# Tuning a minibinder against a TerB family protein

The surface this binder covers has two parts: a patch of helices and an adjoining loop, where hydrophobic side chains lie among charged ones, and an extended C-terminal segment that offers a strand edge just after a run of glutamates. The target is a TerB family tellurite resistance protein from a Myxococcota bacterium, and the sequence may represent one domain of it.

Target sequence: MAISIENLLRSTEFSADDKNIILRGIAQLAAADGVIDPREREYLKKFVTEFFPQADPNDPKLVEDVVTAKDVTTLSSDEVRMAFAGFLTITAYADENFSQPEREFIKGLFVGSLGEKQVAEVQHSVRMFLYRRVVFAFALKNRFLHPEFAIEMSRRFDISTDEAIEINQGVFSAIMAIRGASEEEIVEATAQ

Starting binder, 63 residues: EELRVRVRIKTSSGRIYEVEVVLDDPNARYWVWLERDGGNIIVYVFEVNSDGKVTTYVYRIRL

Folding the sequences together gives this model.
């Protein structure tokens, strides 16, 4: 099943209790991962603020009470649980290295609530989403998507070459729609 | 054996241009990119073979 992680994260409503558990999970995973470099912290802060504008990701209370699988069962819905798995996976990729301890931490949290296939599907959707964001941002800034950069990013986010190429072609089409109209000479390009 | 990739480009004036790019790996994957260089359209076809090697094909269309 294809899950649009971006739509899930943006459309899901979170209760105050949901937000507390999610923010604690993000903070605790980030602390355990040792991801402290300022660029990674700023990336994570931007992402958290995008979805939780009032949150302070550096609040020391967030790491005082360890998040457990029992806490995850108290989340409002399976949609919230899937969104939580998504946020945790995005956090794990902040240093672009999804380590085995991070994998085990996330896996342990969803015991008794989400199946392993569901978590894996959410995580795969996150990798696809992050890859697209990175290559789209690169292409927009540089007016070009260098193929070696795209291939390197596909390895970093662990997506297949076929998946990367489909996304790359979609990125090209999106950029053409934005810039083709503003440049007036190239409106549409297709390949077969 | 070869793979033929046809890139069809439509401009804002409604004119249509077509470039045929012949890839030497029939199992290659590819994606395309375009850019404008003065009075030319530069067509890129990026070939990725099964080994992950990238070959870039570049063609120019004079407007």
């Amino acid at each position: 099943m294809a899950i649009s992680i971006e739509n899930l994260l943006r459309s899901t409503e979170f209760s105050a209790d949901d937000k507390n558990i999610i923010l604690r999970g993000i903070a605790q995973l980030a602390a355990a991962d040792g991801v402290i470099d300022p660029r990674e912290r700023e990336y994570l802060k931007k992402f958290v603020t995008e979805f939780f504008p009032q949150a302070d990701p550096n609040d020391p209370k967030l790491v005082e009470d360890v998040v457990t699988a029992k806490d995850v069962t108290t989340l409002s819905s399976d949609e919230v649980r899937m969104a939580f798995a998504g946020f945790l996976t995005i956090t794990a990729y902040a240093d672009e290295n999804f380590s085995q301890p991070e994998r085990e931490f996330i896996k342990g949290l969803f015991v008794g609530s989400l199946g392993e296939k569901q978590v894996a599907e959410v995580q795969h959707s996150v990798r696809m989403f992050l890859y697209r964001r990175v290559v789209f941002a690169f292409a927009l800034k540089n007016r070009f998507l260098h193929p070696e950069f795209a291939i390197e990013m596909s390895r970093r986010f662990d997506i297949s070459t076929d998946e990367a190429i489909e996304i790359n072609q979609g990125v090209f089409s999106a950029i053409m729609a934005i810039r083709g109209a503003s440049e007036e000479e190239i409106v549409e390009a297709t390949a077969q | 054996e070869e793979l033929r990739v046809r890139v069809r480009i439509k401009t804002s004036s409604g004119r249509i241009y077509e470039v045929e790019v012949v890839l030497d790996d029939p199992n290659a994957r590819y994606w395309v990119w375009l850019e404008r260089d003065g009075g030319n359209i530069i067509v890129y076809v990026f070939e990725v073979n099964s080994d992950g090697k990238v070959t870039t094909y570049v063609y120019r269309i004079r407007l």

All structures here are computed, as is every verdict on whether a substitution helps, harms or maintains binding; nothing is measured.

At the start, binder R6, R8 and K10 on strand 1, together with loop residue S12, form backbone hydrogen bonds along the target's tail between E185 and Q192. Binder strands 3 to 5 cover the helical patch, setting W31, W33, Y44 and F46 against target residues including F144, P147, I165 and F172. Each variant is built on and compared with the working design, meaning the best one so far.

## F46E+V48F

The predicted effect of F46E+V48F is strongly negative. On strand 4, binder F46 rests against target F144 and P147, and V48 against I151 and T161. The variant has no reliable bound model. Burying a carboxylate or crowding the valine's site with a ring could each be responsible.

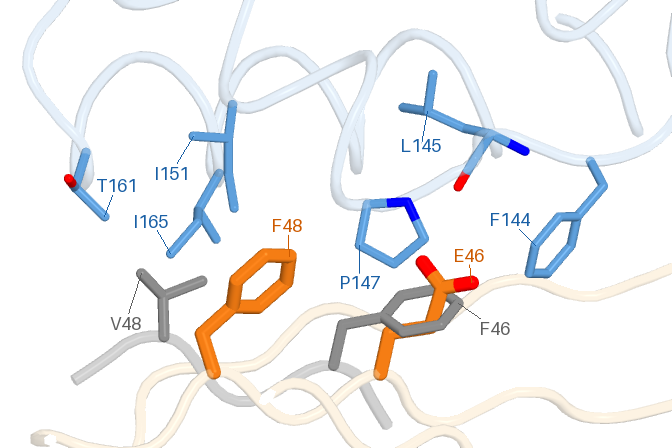
F46E and V48F near target F144, P147, I151 and T161, with old side chains gray, new ones orange and target residues blue. The close-ups each come from a single predicted structure, whose polar contacts are dashed; only those that persist from model to model count as bonds in the text.

## V5G+R36K

V5G+R36K is predicted to be neutral, so the starting design stays. Binder position 5, on strand 1, only grazes the target with either residue. On strand 3, lysine gives up the arginine's salt bridge to target E185 and lies against E184, which keeps a positive charge near the acidic stretch.

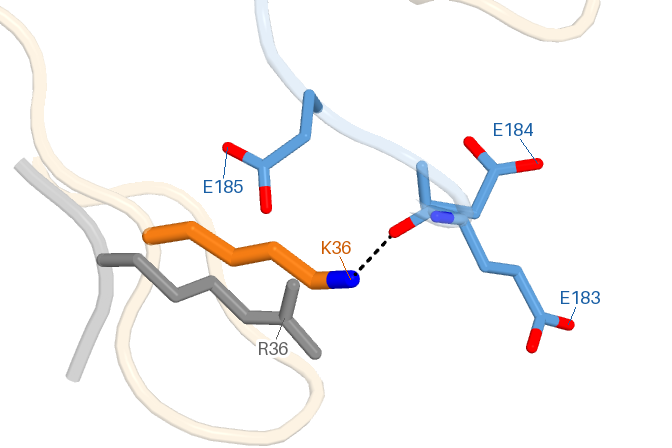
R36K beside target E183, E184 and E185.

## W31S+F46L

W31S+F46L is predicted to be highly deleterious. Binder W31, on strand 3, spans target P147, I151, I165 and N168, and F46 shares the contact with P147. With both rings gone, the binder cannot be placed with confidence, probably because too much hydrophobic surface is lost.

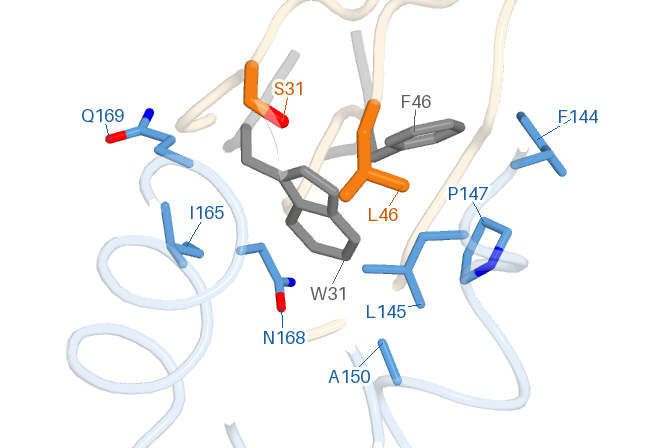
W31S and F46L among target F144, P147, I165 and N168.

## W31V+F46D

For W31V+F46D, the predicted effect is again sharply negative, and no dependable complex emerges. Valine is hydrophobic but lacks the reach of tryptophan, while aspartate brings a charge to where phenylalanine meets target F144 and P147. Either could undo the fit.

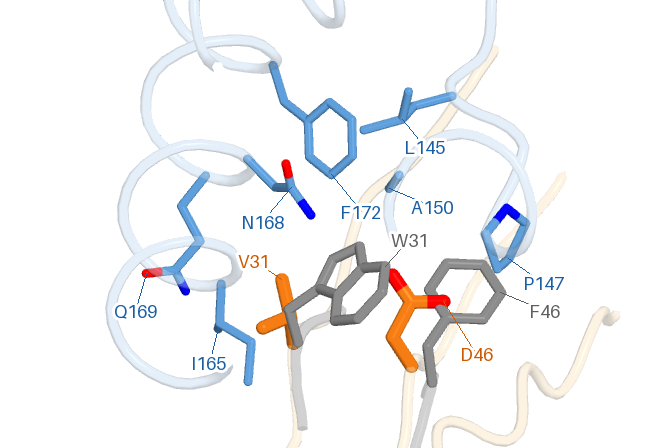
W31V and F46D with target L145, P147, I165 and N168.

## Y44N+G52D

Y44N+G52D is predicted to be beneficial. Binder G52, on strand 5, hardly reaches target R155, whereas aspartate forms a salt bridge with it and also packs against I151. On strand 4, N44 retains the tyrosine's contact with target F144.

Elsewhere, binder W31, W33 and E35 gain packing on target A150, V171 and F144 respectively, while some packing on target D162 and E185 disappears. The new side chain at 52 is a plausible source of the gain, though the two substitutions are not separated. Both enter the working design.

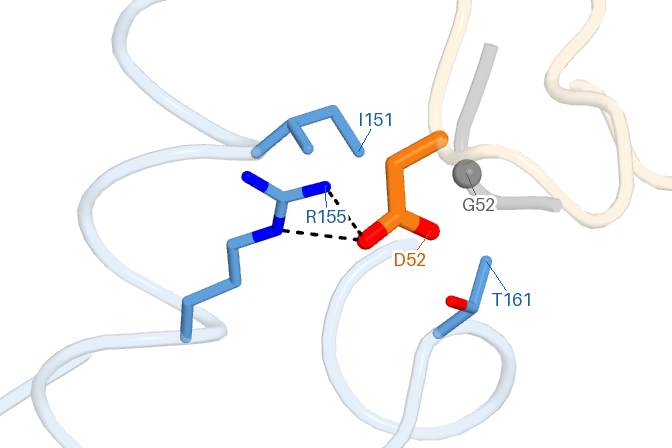
G52D near target I151, R155 and T161.

## R36F+T56V

R36F+T56V has a large negative predicted effect. In the working design, binder R36 forms salt bridges with target E183 and E184; phenylalanine finds no stable contact there. On strand 5, T56V removes only a glancing touch on target P147. Lost charge pairing may contribute, but so may an exposed hydrophobic ring or the change at 56.

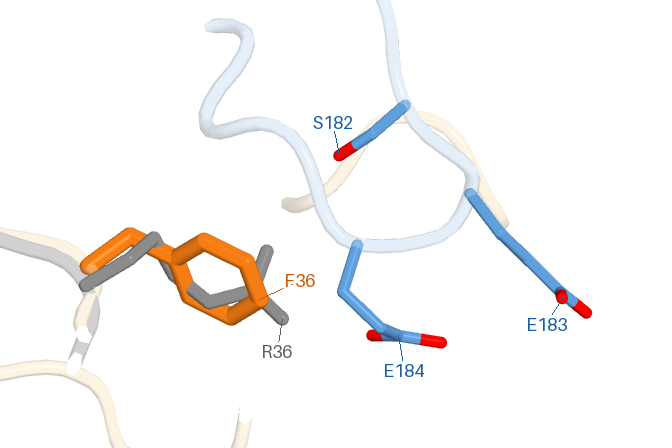
R36F beside target S182, E183 and E184.

## E2K+D52L

The predicted effect of E2K+D52L is neutral, and the pair is not kept. Binder L52 cannot form a salt bridge, but it packs on target I151 and R155, suggesting that nonpolar contact can stand in for the charge pair. Near the binder's N-terminus, K2 loses a marginal contact with target Q192.

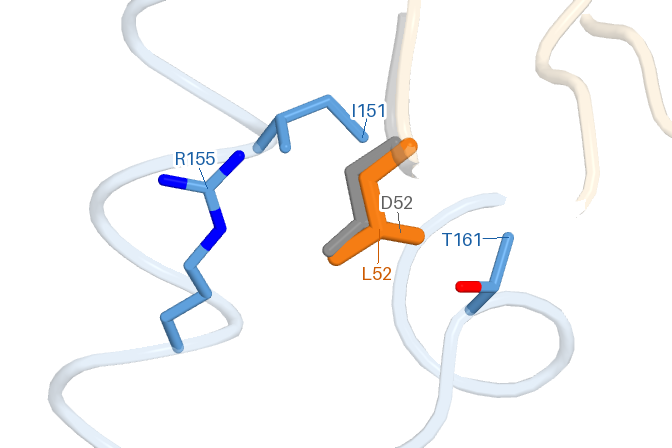
D52L with target I151, R155 and T161.

## R29K+R36H

R29K+R36H is also predicted to be neutral, leaving the working design unchanged. Binder loop residue 29 trades packing on target T161 and I165 for a salt bridge with D162, while H36 makes no lasting contact. Either the new bridge compensates for those lost at 36, or the R36 bridges matter less than R36F+T56V suggests.

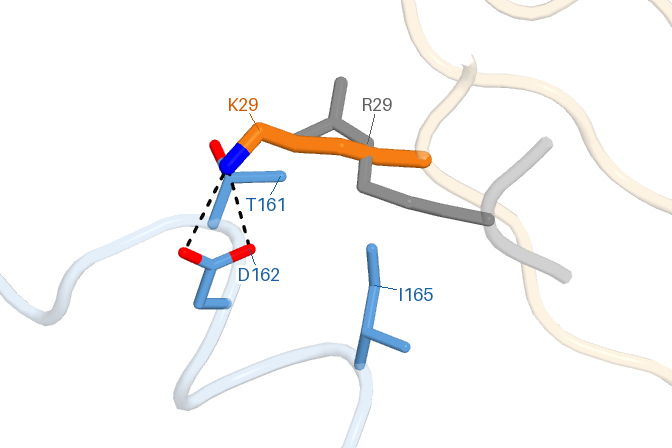
R29K near target T161, D162 and I165.

## L34V+V54I

With L34V+V54I, the predicted effect is positive. On strand 3, binder V34 keeps the leucine's contacts with target F172 and I186 and adds A189. On strand 5, the longer I54 still meets target P147 and now reaches I151. Both changes appear to refine the hydrophobic fit, and β-branched residues generally suit strands. The pair is carried forward, with individual contributions unknown.

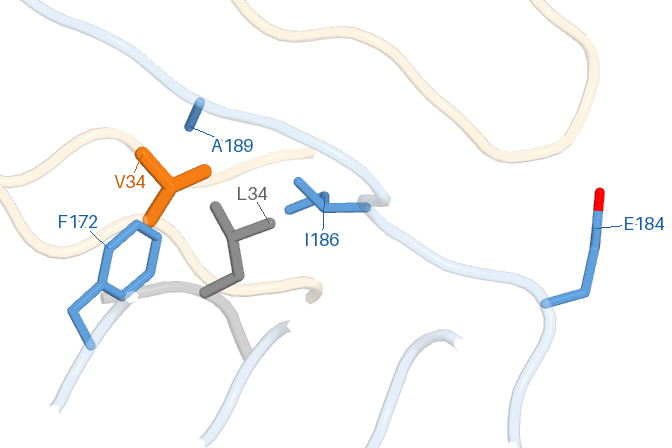
L34V among target F172, I186 and A189.

## Y30H+V32L

Y30H+V32L is predicted to be deleterious. On strand 3, binder L32 preserves the backbone hydrogen bond to target Q169 and extends its packing from A191 to T190, while position 30 remains peripheral. Binder V48 loses target T161, but new contacts form along the tail, so the contacts do not readily explain the decline.

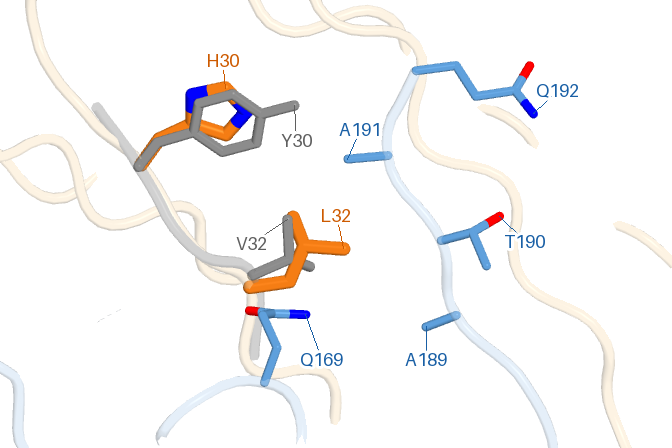
Y30H and V32L near target Q169, T190, A191 and Q192.

## R4K+R8Q

The predicted effect of R4K+R8Q is negative. These strand 1 positions behave as before: binder K4 skims target Q192, and Q8 keeps its backbone pairing with T190. Binder R29 even gains a salt bridge to target D162. The contacts offer no clear cause, although removing a positive charge near an acidic tail might matter.

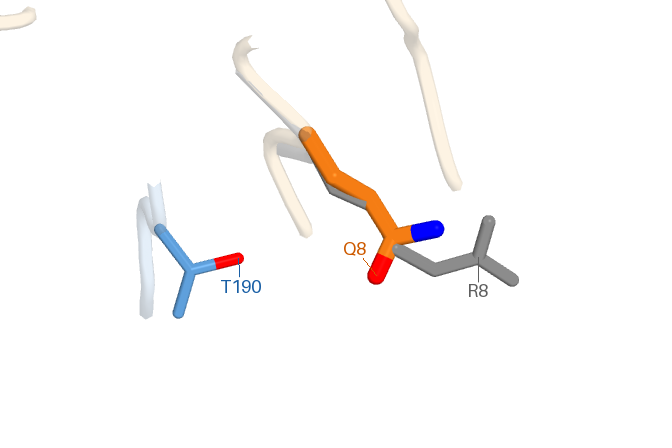
R8Q opposite target T190.

## K10V+F46L

K10V+F46L is predicted to be severely deleterious, with no trustworthy bound arrangement. Binder K10 pairs with target V187 and E188 through its backbone, which valine could in principle also do. Suspicion therefore falls on losing the F46 ring from target F144 and P147, though K10V also removes a charge.

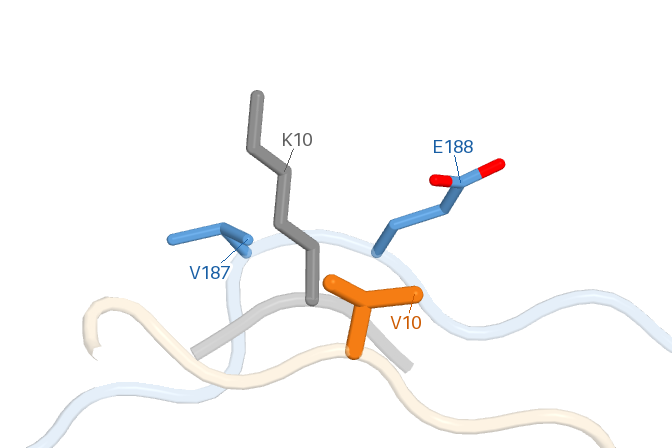
K10V opposite target V187 and E188.

## N44Q+D52N

N44Q+D52N has a strongly negative predicted effect. Binder Q44 still contacts target F144, but N52 loses both the R155 salt bridge and the I151 packing, and merely brushes T161. Binder W33 and E35 also let go of target V171 and F144. Since leucine is tolerated at 52, the trouble may be having neither packing nor charge pairing there, or the longer Q44 may disturb its neighbors.

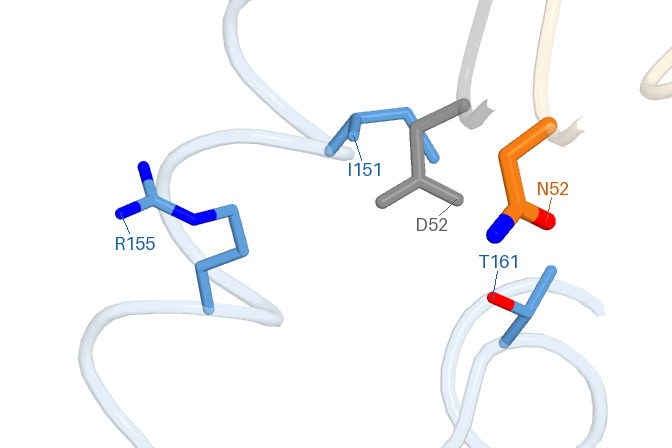
D52N near target I151, R155 and T161.

## I9V+Y30E

For I9V+Y30E, the predicted effect is negative. Binder V9, on strand 1, still lies against target I186, and E30 scarcely meets I165. Binder R29 and V48 both lose target T161, although contacts appear with D162 and E148. Thinner hydrophobic packing or an added charge near an acidic surface could be the cost.

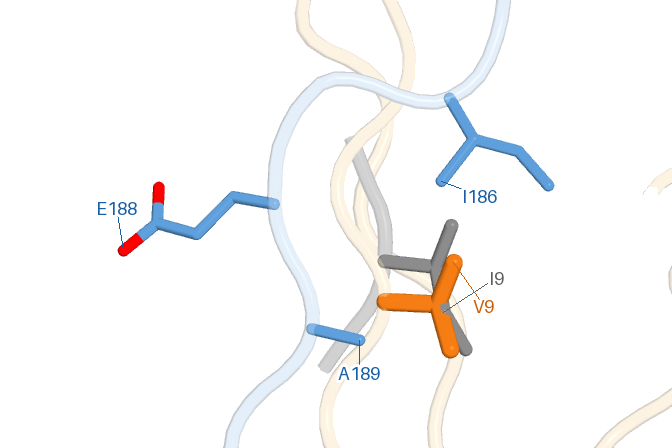
I9V beside target I186, E188 and A189.

## R36Y+F46Y

R36Y+F46Y is predicted to be strongly deleterious. Binder Y36 packs on target E185 and I186 but forfeits the E185 salt bridge. Binder Y46 keeps target P147, yet both it and N44 lose F144. The added hydroxyl may fit poorly in this nonpolar site, though the change at 36 could share the blame.

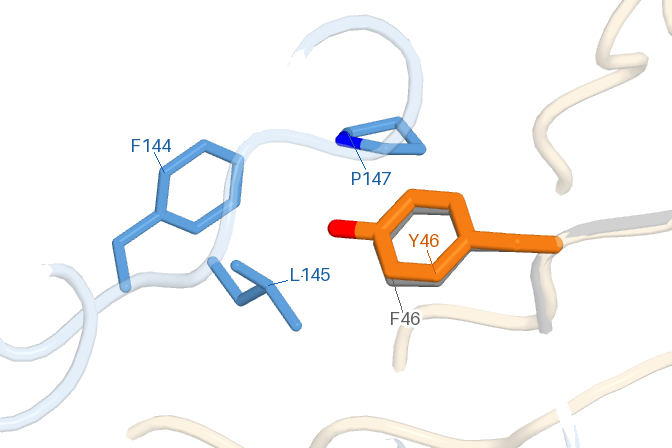
F46Y with target F144, L145 and P147.

## I9F+V32Y

I9F+V32Y comes out neutral in the prediction and is not adopted. Binder F9 shifts from target I186 to A189. Binder Y32 retains the valine's contacts, adds packing on target Q169, F172, A189 and T190, and hydrogen bonds to the backbone of the last two. Meanwhile, binder V34 loses A189. The extra contacts bring no net predicted gain, perhaps because the larger rings displace existing packing.

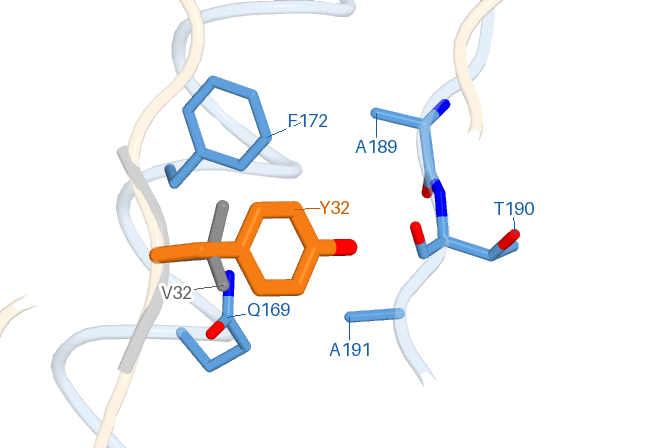
V32Y among target Q169, F172, A189, T190 and A191.

## S12F+W33I

The predicted effect of S12F+W33I is heavily negative, and the complex can no longer be modelled reliably. Binder S12 hydrogen bonds to target E184 and E185, while W33, on strand 3, contacts A139, F144, L145, V171 and F172. Isoleucine probably cannot fill that broad site, and phenylalanine replaces a small polar residue beside the glutamates.

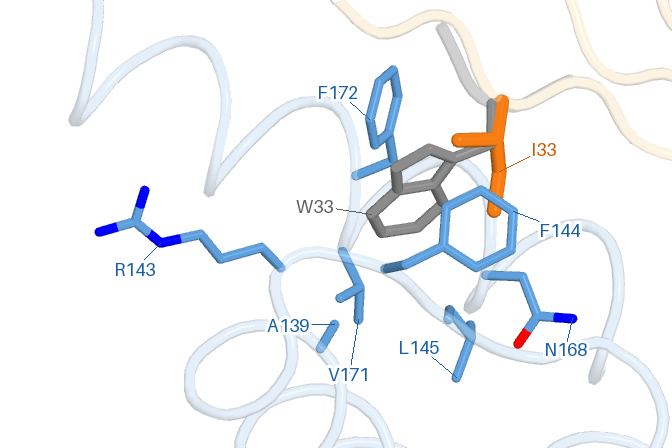
W33I among target A139, F144, L145, V171 and F172.

## V34F+F46L

V34F+F46L is predicted to be highly deleterious, again without a credible binding mode. Phenylalanine may overfill the space binder V34 occupies between target F172, I186 and A189. Every variant containing F46L fails in this way, which points toward that substitution, although it never appears alone.

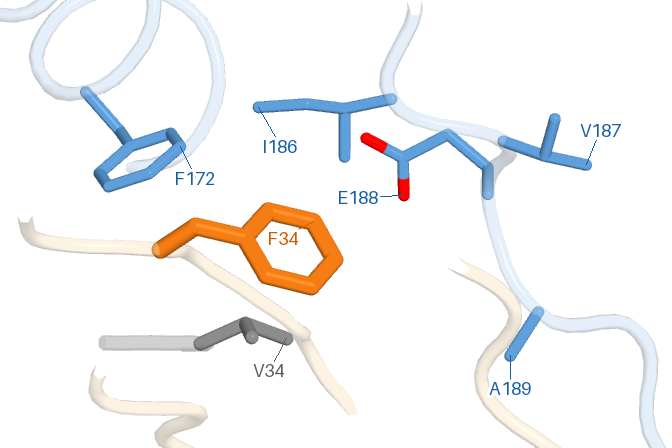
V34F near target F172, I186 and A189.

## The resulting design

The best design carries L34V+Y44N+G52D+V54I. Relative to the start, the predicted effect is strongly positive, and the interface is modelled with confidence.

Final sequence: EELRVRVRIKTSSGRIYEVEVVLDDPNARYWVWVERDGGNIIVNVFEVNSDDKITTYVYRIRL

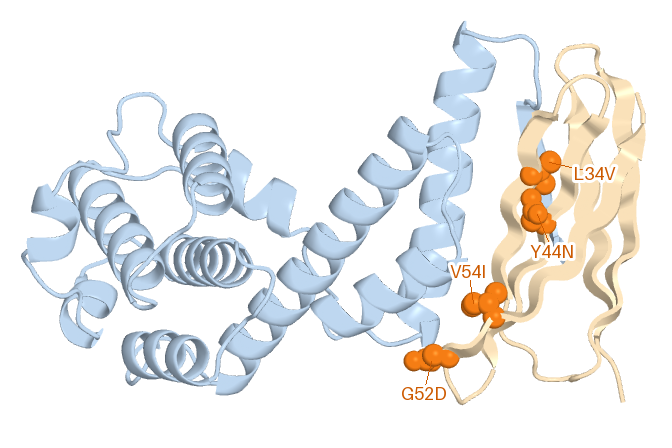
The final complex, with the target pale blue, the binder pale orange and the side chains of L34V, Y44N, G52D and V54I as orange spheres.

## What this target wants from a binder

The predictions favor a strand that pairs with the target's tail, here through the backbones of binder R6, R8 and K10 and the adjoining S12, alongside an aromatic core. Binder W31 covers target P147, A150 and I165, W33 spans F144 to F172, and F46 sits on F144 and P147. Every variant that alters one of these rings is predicted to be strongly deleterious, even with tyrosine at 46, although each carries a second substitution.

Around that core, the predictions favor modest branched side chains: binder V34 against target F172, I186 and A189, V48 against I151 and T161, and I54 against P147 and I151. Binder position 52 appears to need a side chain that engages target I151 and R155, as aspartate and leucine both do, and asparagine serves at 44. Arginine at binder position 36 complements the target's glutamates, with lysine and histidine tolerated in the pairs tried.

The computed results argue against shrinking or charging the aromatic core, placing phenylalanine at 34 or 48, and placing phenylalanine or tyrosine at 36. They also warn against assuming that conservative substitutions are safe, or that more contacts mean stronger predicted binding.